# Mutating a minibinder against a Chitinivorax PPC domain

The target is a PPC domain-containing protein from Chitinivorax sp. B.

Target sequence: PTPTPTPTPTPTPTPTPTPTPNDVLTNGVAVLGLSAPSNVEKRYTIDVPTGARFLAIRTGSGTGDMDLYVKAASAPTKGRNGTSDAKSTGETNSEYVLINSPKPGKYHVLLHAYDQADGVSAIAVVR

Starting binder: KKKMTEEEIKKKIAKSFEEYIEENKNITDINAIMRLADKAAEENGGTAADALLLAADYIEYLLQ

Here is the predicted structure of the unmutated complex.
Amino acid sequence: PTPTPTPTPTPTPTPTPTPTPNDVLTNGVAVLGLSAPSNVEKRYTIDVPTGARFLAIRTGSGTGDMDLYVKAASAPTKGRNGTSDAKSTGETNSEYVLINSPKPGKYHVLLHAYDQADGVSAIAVVR
Amino acid sequence: KKKMTEEEIKKKIAKSFEEYIEENKNITDINAIMRLADKAAEENGGTAADALLLAADYIEYLLQ
Repeated sequence: PTPTPTPTPTPTPTPTPTPTPNDVLTNGVAVLGLSAPSNVEKRYTIDVPTGARFLAIRTGSGTGDMDLYVKAASAPTKGRNGTSDAKSTGETNSEYVLINSPKPGKYHVLLHAYDQADGVSAIAVVR
Repeated sequence: KKKMTEEEIKKKIAKSFEEYIEENKNITDINAIMRLADKAAEENGGTAADALLLAADYIEYLLQ
């Protein structure tokens, strides 16, 4: 007699990760399909090694209006009263920041959805 | 009904960028290089990430 096949265990619910505020961008690796409701912030970090010649961060694609803010060592804040070392706050998701001869260390990146944004790509490059 | 693959798009972007670089007599301004990469990507259906990666490779080459 053929044994009854062992049933597949009841699927464990996929844990719903609480979005972490400290997601890390990998040098040269794009994050695709970013979405955020209006006025929601997405925060990332990227480590800049000693001797880097530049740090460039670019966003684009998708719909909506997502603004880009960058600050060394501590988190930037959005808006005209906010603090950042560099920012790009155009009317679309197409934003670009370049920092020449960056100090080494952890850089904080804020993507702020001024309007709901969908399908946004972001990439940071340290060379 | 022809569709370009992601790889075909990236190859066309790189080709366009190389042509723009050749036309601009050893361009070294990082912002200008980025603008040419943006143009190449936009014209060929690429993304901002495609443009930045291509520009970064060229900038790194110049800094060697």

All structures and binding outcomes here are computational predictions, and none has been measured.

Trial 1. What L52→F/I59→E/E60→M does to predicted binding is weaken it. All three sit in the binder's third helix. Neither the start nor this variant docks convincingly, so there are no contacts to explain the drop. The start remains the running best.

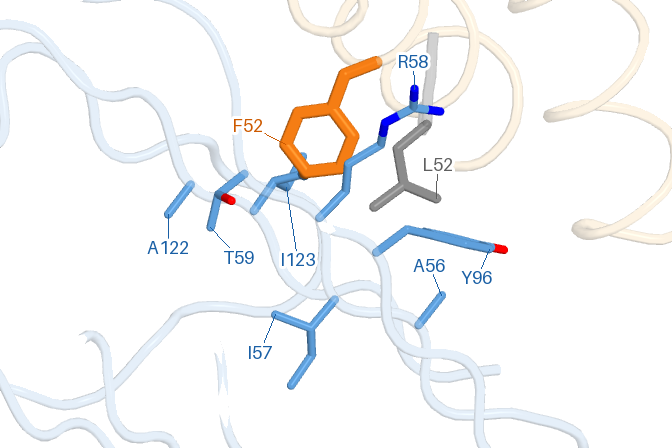
The binder's L52→F near target A56, R58, Y96 and I123, with the old side chain gray, the new one orange and target residues blue. Each close-up shows one of several predicted models, with close polar atoms joined by dashes; the text goes by what most predictions agree on, which may be fewer bonds.

Trial 2. If we introduce A56→V, we see predicted binding hold about steady. A little more hydrophobic bulk in helix 3 leaves the binder's placement uncertain, and the mutation is dropped.

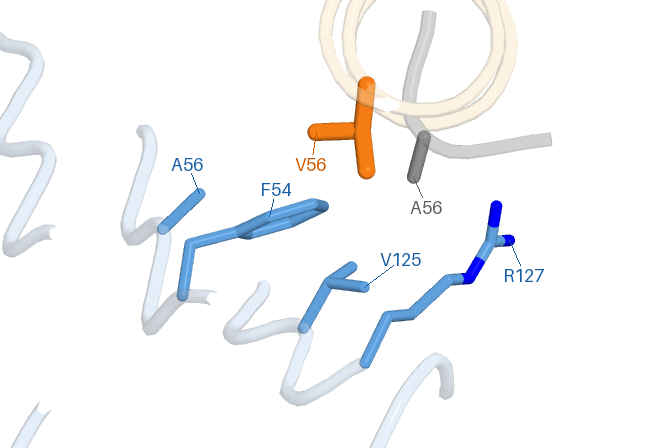
The binder's A56→V beside target F54, V125 and R127.

Trial 3. The binder with Q64→R is predicted to be a comparable hit to the running best. A positive charge on the last residue brings no dependable docking either, so the start stays.

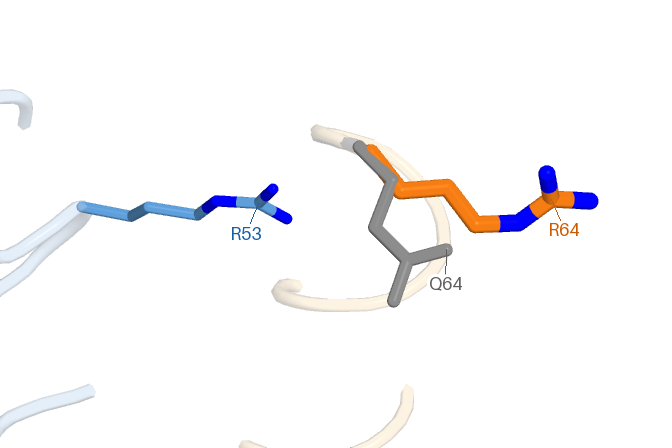
Q64→R near target R53, with the old binder overlaid on the new pose.

Trial 4. What I30→F does to predicted binding is strengthen it. The binder now settles into a credible position, with its new F30, in helix 2, against target L98 and N100. A broad, nonpolar ring plausibly gives it an anchor that isoleucine does not. This becomes the running best.

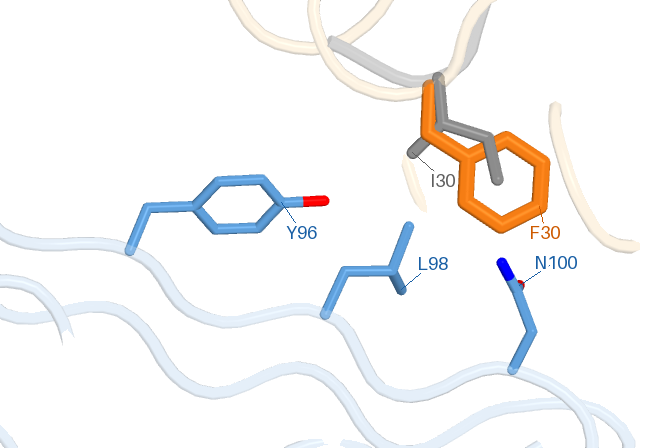
I30→F among target Y96, L98 and N100, with the old binder overlaid on the new pose.

Trial 5. With I59→V, the model shows tighter binding. This helix 3 position rests on target F54 both before and after losing a carbon, while the binder's F30 picks up target Y96. The smaller side chain may let the helices seat a little differently in this design. V59 is carried forward.

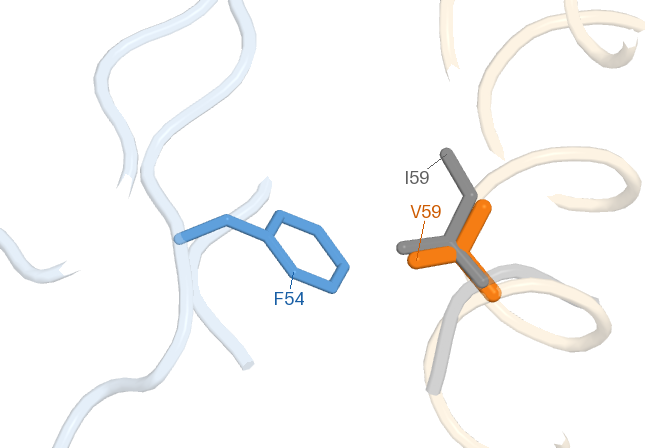
I59→V next to target F54.

Trial 6. A49→I makes a stronger predicted hit than the running best. The alanine, early in helix 3, reaches only target I123, whereas isoleucine also meets target A30, S121 and A122. It likely fills space over these small residues and buries more nonpolar surface. The gain comes even though binder F30 leaves target Y96 and binder L52 leaves target I57. I49 is kept.

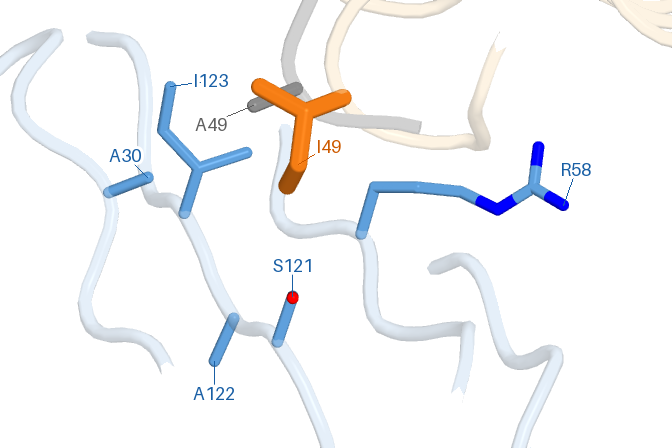
A49→I with target A30, R58, S121, A122 and I123.

Trial 7. What F30→Y does to predicted binding is weaken it sharply. The phenylalanine lies against target F54 and L98, and with tyrosine the binder no longer docks reliably. The only addition is a hydroxyl, which suggests that this greasy patch has no room or no hydrogen-bonding partner for it. F30 stays.

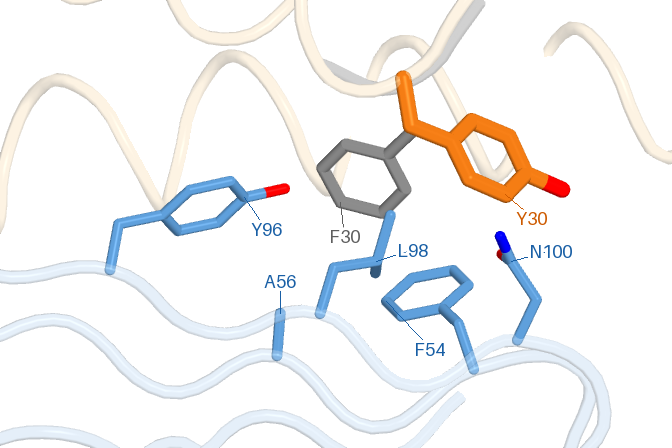
F30→Y near target F54, Y96 and L98, with the variant overlaid on the earlier pose.

Trial 8. If we introduce N31→K/A48→P/L54→V, we see tighter predicted binding. In helix 2, N31's hydrogen bond to target Y96 gives way to a glancing touch from lysine. Position 48 moves from target R58 to G60, and it lies at the start of helix 3, where proline's rigid backbone often fits well. Binder position 54 makes no lasting contact with either residue.

Elsewhere, binder F30 trades target F54 for Y96 and binder E60 gains F54, while binder L52 and L63 lose target V125 and R53, respectively. No single mutation can take the credit, and all three are carried forward.

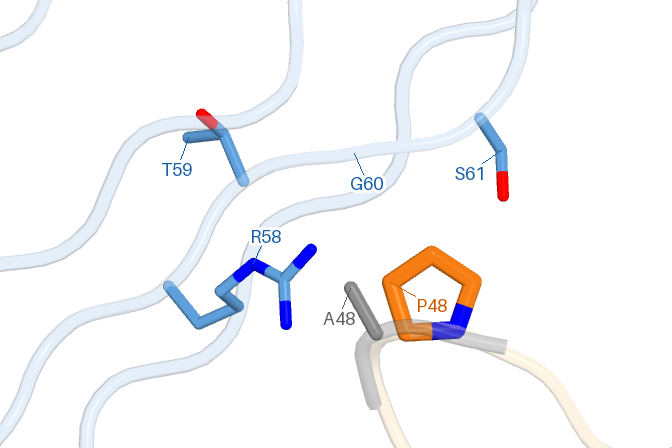
A48→P beside target R58, T59, G60 and S61.

Trial 9. The binder with F30→I/V59→I/L63→E is predicted to be a far weaker hit than the running best. It has no reliable placement to replace F30's contacts with target Y96 and L98, or those of V59 and L63 with target F54. Undoing trial 4 is a likely contributor, as is putting a charge beside an aromatic ring, but the effects cannot be separated. The set is discarded.

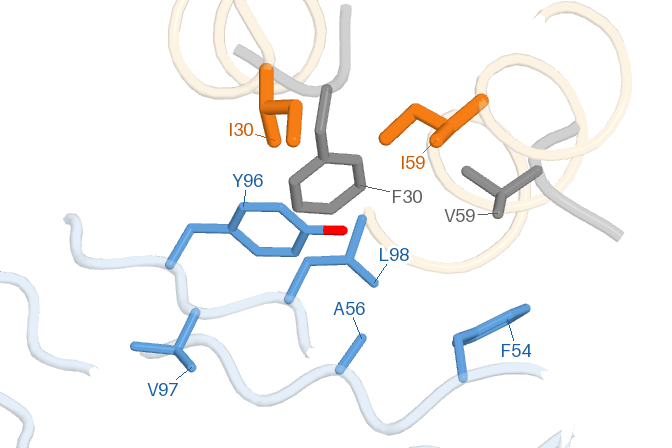
F30→I and V59→I with target F54, A56, Y96, V97 and L98.

Trial 10. What K31→M/M34→I/V59→A does to predicted binding is weaken it greatly. M31 makes fuller contact with target Y96 than lysine does, and A59 still reaches target F54. But where M34 in helix 2 lies against target R58 and Y96, the shorter, branched isoleucine only grazes them.

Binder I49, L52 and E60 also lose target A30, A56 and F54, respectively, though L52 regains V125 and L63 regains R53. Lost reach at 34 is one possible cause among several. None of the three is kept.

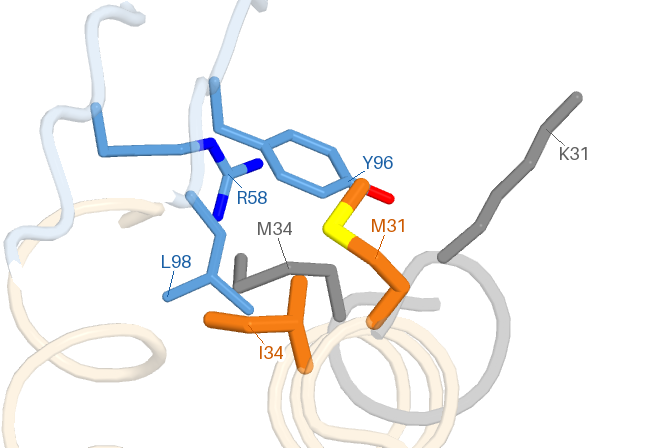
M34→I and K31→M near target R58, Y96 and L98.

Trial 11. With S16→D, computed binding stays about level. This helix 1 position makes no sustained contact with the target either way, which fits the outcome. Binder P48 picks up target R58 without clear benefit, and S16 stays.

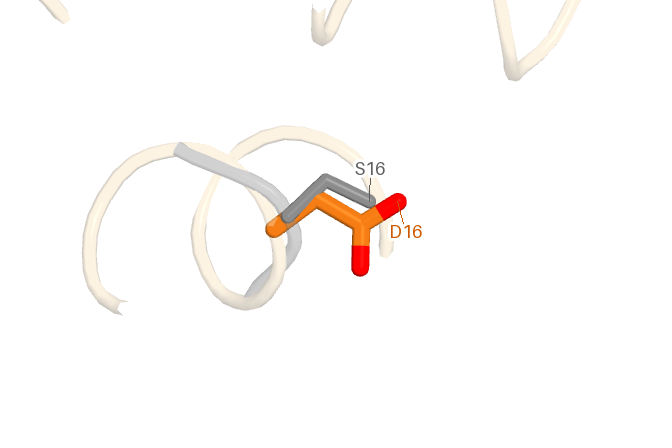
S16→D, with no target residue close enough to draw.

Trial 12. L63→D gives a much weaker predicted hit than the running best. Leucine, near the end of helix 3, covers target F54, while aspartate leaves that ring and only brushes target R53. Binder E60 loses F54 too, and binder L52 loses target A56. A nearby opposite charge apparently cannot repay the lost hydrophobic contact, which also fits the L63→E in trial 9. L63 stays.

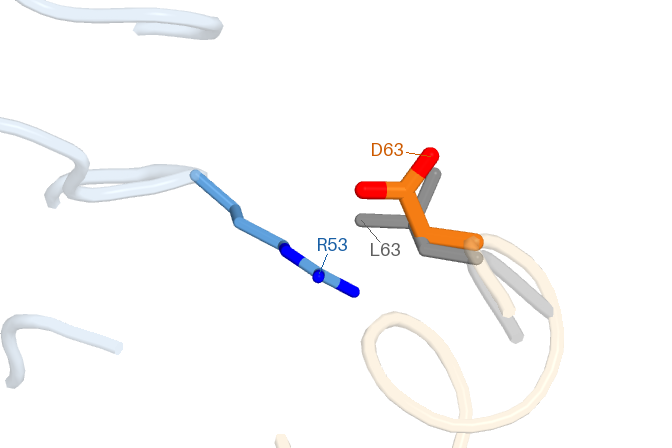
L63→D near target R53, with the old binder overlaid on the new pose.

Trial 13. What L52→Y does to predicted binding is weaken it drastically. From helix 3, leucine nestles among target A56, R58 and I123, and with tyrosine there is no trustworthy docking. The ring is probably too bulky for this spot. Trial 1 also put a ring here, though alongside other mutations. L52 is retained.

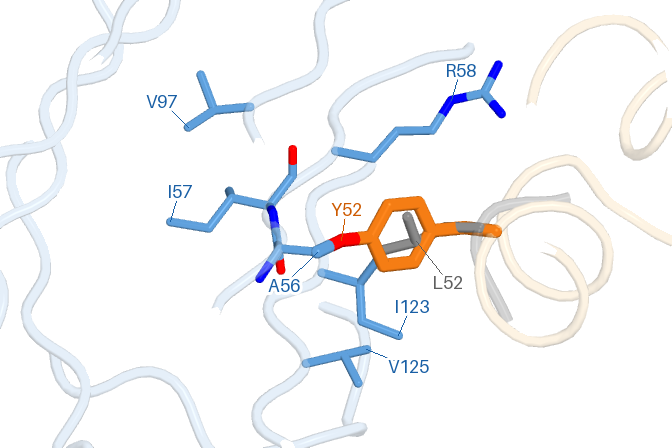
L52→Y among target A56, I57, R58, V97, I123 and V125.

Trial 14. If we introduce V59→I, we see roughly steady predicted binding. Both residues touch target F54, while binder F30 gains target V97 and binder E60 loses F54. Valine's advantage in trial 5 therefore seems to depend on the surrounding design, and trial 9's drop more likely comes from its other two mutations. V59 stays.

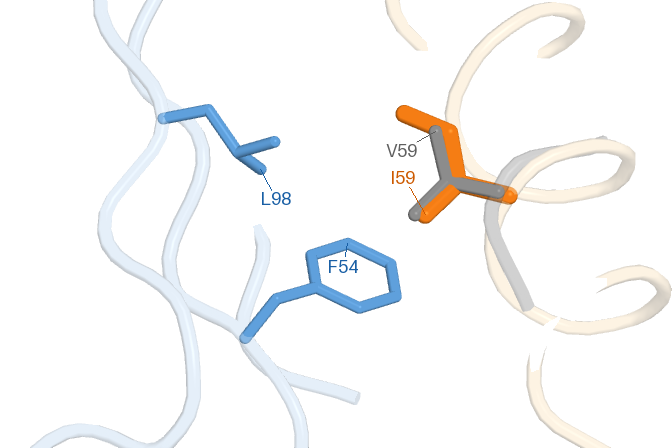
V59→I with target F54 and L98.

Trial 15. The binder with V59→G is predicted to be a far weaker hit than the running best, and its placement becomes uncertain. Glycine removes the side chain that meets target F54, and it also tends to destabilize helices. Either effect could be responsible. V59 remains.

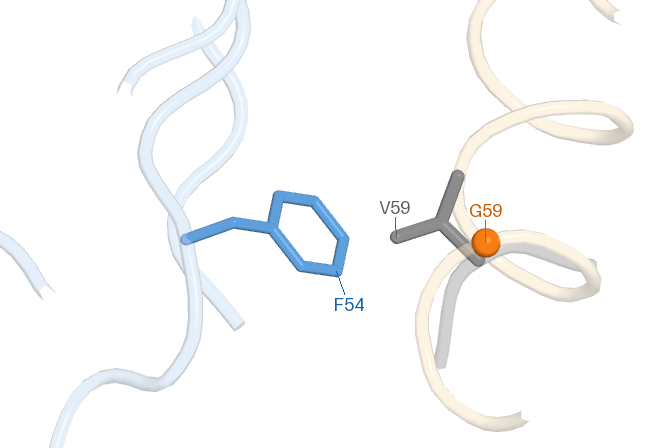
V59→G beside target F54.

Trial 16. What M34→Y does to predicted binding is weaken it severely. Methionine's contacts with target R58 and Y96 go, along with any convincing docking. A slim, flexible chain can probably fit between those large residues where a rigid ring cannot. M34 stays.

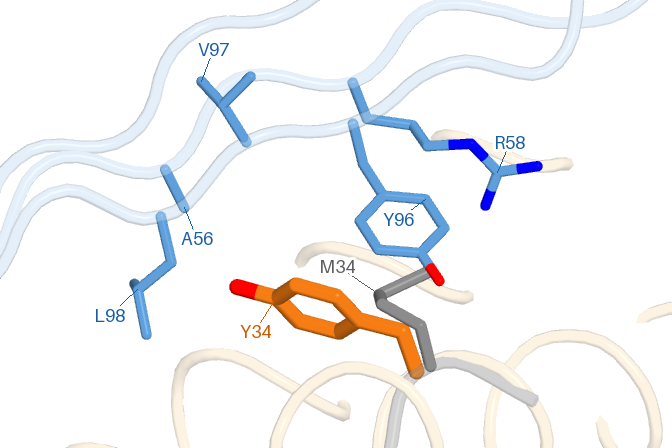
M34→Y near target A56, R58, Y96 and L98, with the variant overlaid on the earlier pose.

Trial 17. With K31→Y, the model shows looser binding. Tyrosine presses against target Y96, which lysine only skims, and binder L52 loses target A56. The contacts do not clearly explain the decline, but more contact at 31 is evidently no guarantee of improvement. K31 is kept.

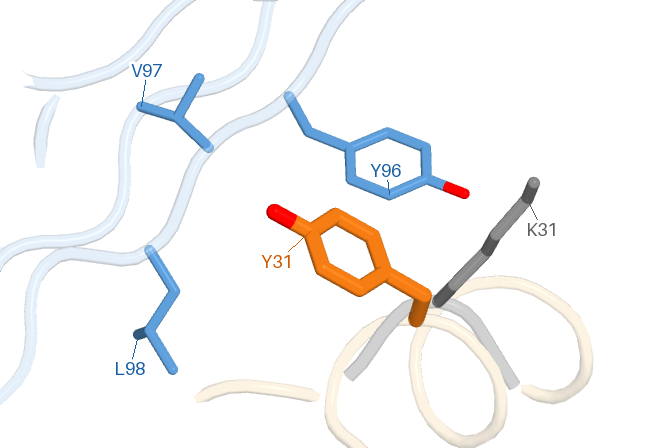
K31→Y beside target Y96, V97 and L98.

Trial 18. I21→V/N24→E/A32→D/D50→L makes a stronger predicted hit than the running best. Positions 21 and 24 are in helix 1, 32 is in helix 2 and 50 is in helix 3, and none holds a contact with the target before or after. Binder L52 loses target A56 here too, so the contacts do not account for the gain. An effect on the binder's own fold or overall charge is possible. All four are carried forward.

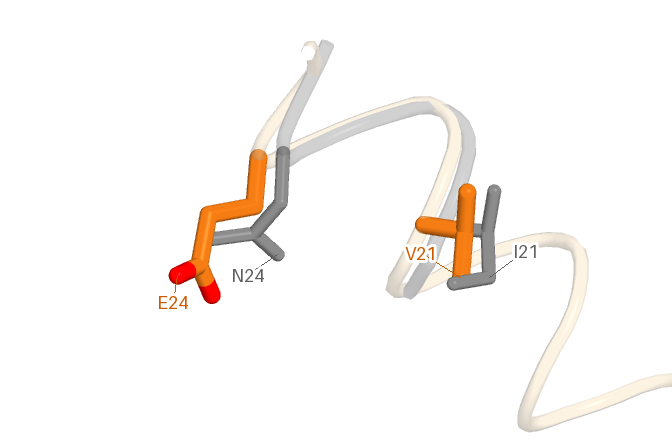
I21→V and N24→E, with no target residue close enough to draw.

Trial 19. What M34→W does to predicted binding is weaken it sharply. Methionine lies against target R58 and Y96, while the tryptophan variant finds no dependable position. As with tyrosine, a large rigid ring seems a poor fit here. M34 stays.

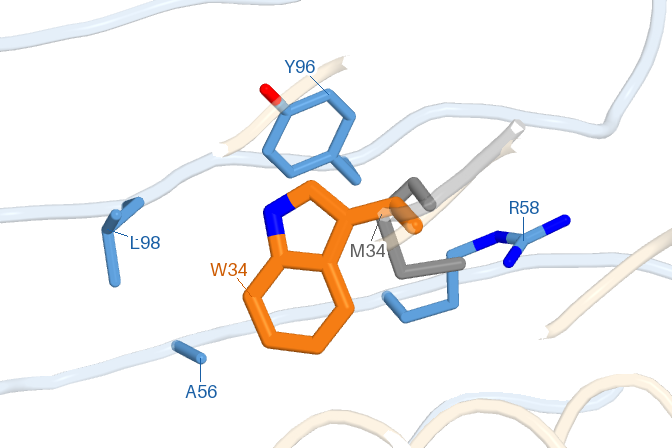
M34→W among target A56, R58, Y96 and L98.

The best design overall comes from trial 18. It docks confidently in the model and is predicted to bind far better than the start, carrying I21→V/N24→E/I30→F/N31→K/A32→D/A48→P/A49→I/D50→L/L54→V/I59→V.

Final binder: KKKMTEEEIKKKIAKSFEEYVEEEKNITDFKDIMRLADKAAEENGGTPILALLVAADYVEYLLQ

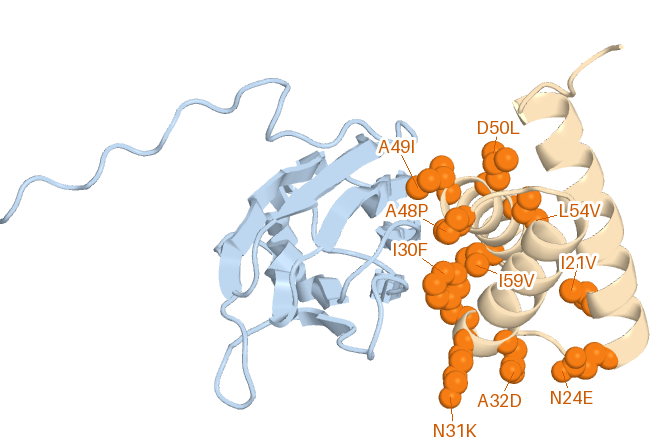
The final complex, with the target pale blue, the binder pale orange and side chains that differ from the start as orange spheres.

So what does this target want? The predictions favor two helices laying nonpolar side chains across its strands. In binder helix 2, that means phenylalanine at 30 against target Y96, V97 and L98, and flexible methionine at 34 against target R58 and Y96.

In helix 3, they favor isoleucine over alanine at 49, to cover target A30 and S121 through I123. Binder L52 meets target R58 and I123, with binder L53 also on I123 and P48 on target G60. Target F54 is surrounded by the binder's A56, V59, E60 and L63, with valine or isoleucine serving at 59 and leucine preferred at 63.

Acidic binder residues complete the modelled interface by forming salt bridges with the target's arginines: D38 with R58, D57 with R127, and E60 with R53 and R127. None was mutated alone, so their individual worth is unknown.

The predictions argue against tyrosine at binder positions 30, 31 and 52, large rings at 34, glycine at 59 and a negative charge at 63. They favor side chains that fit each patch over ones that simply add bulk.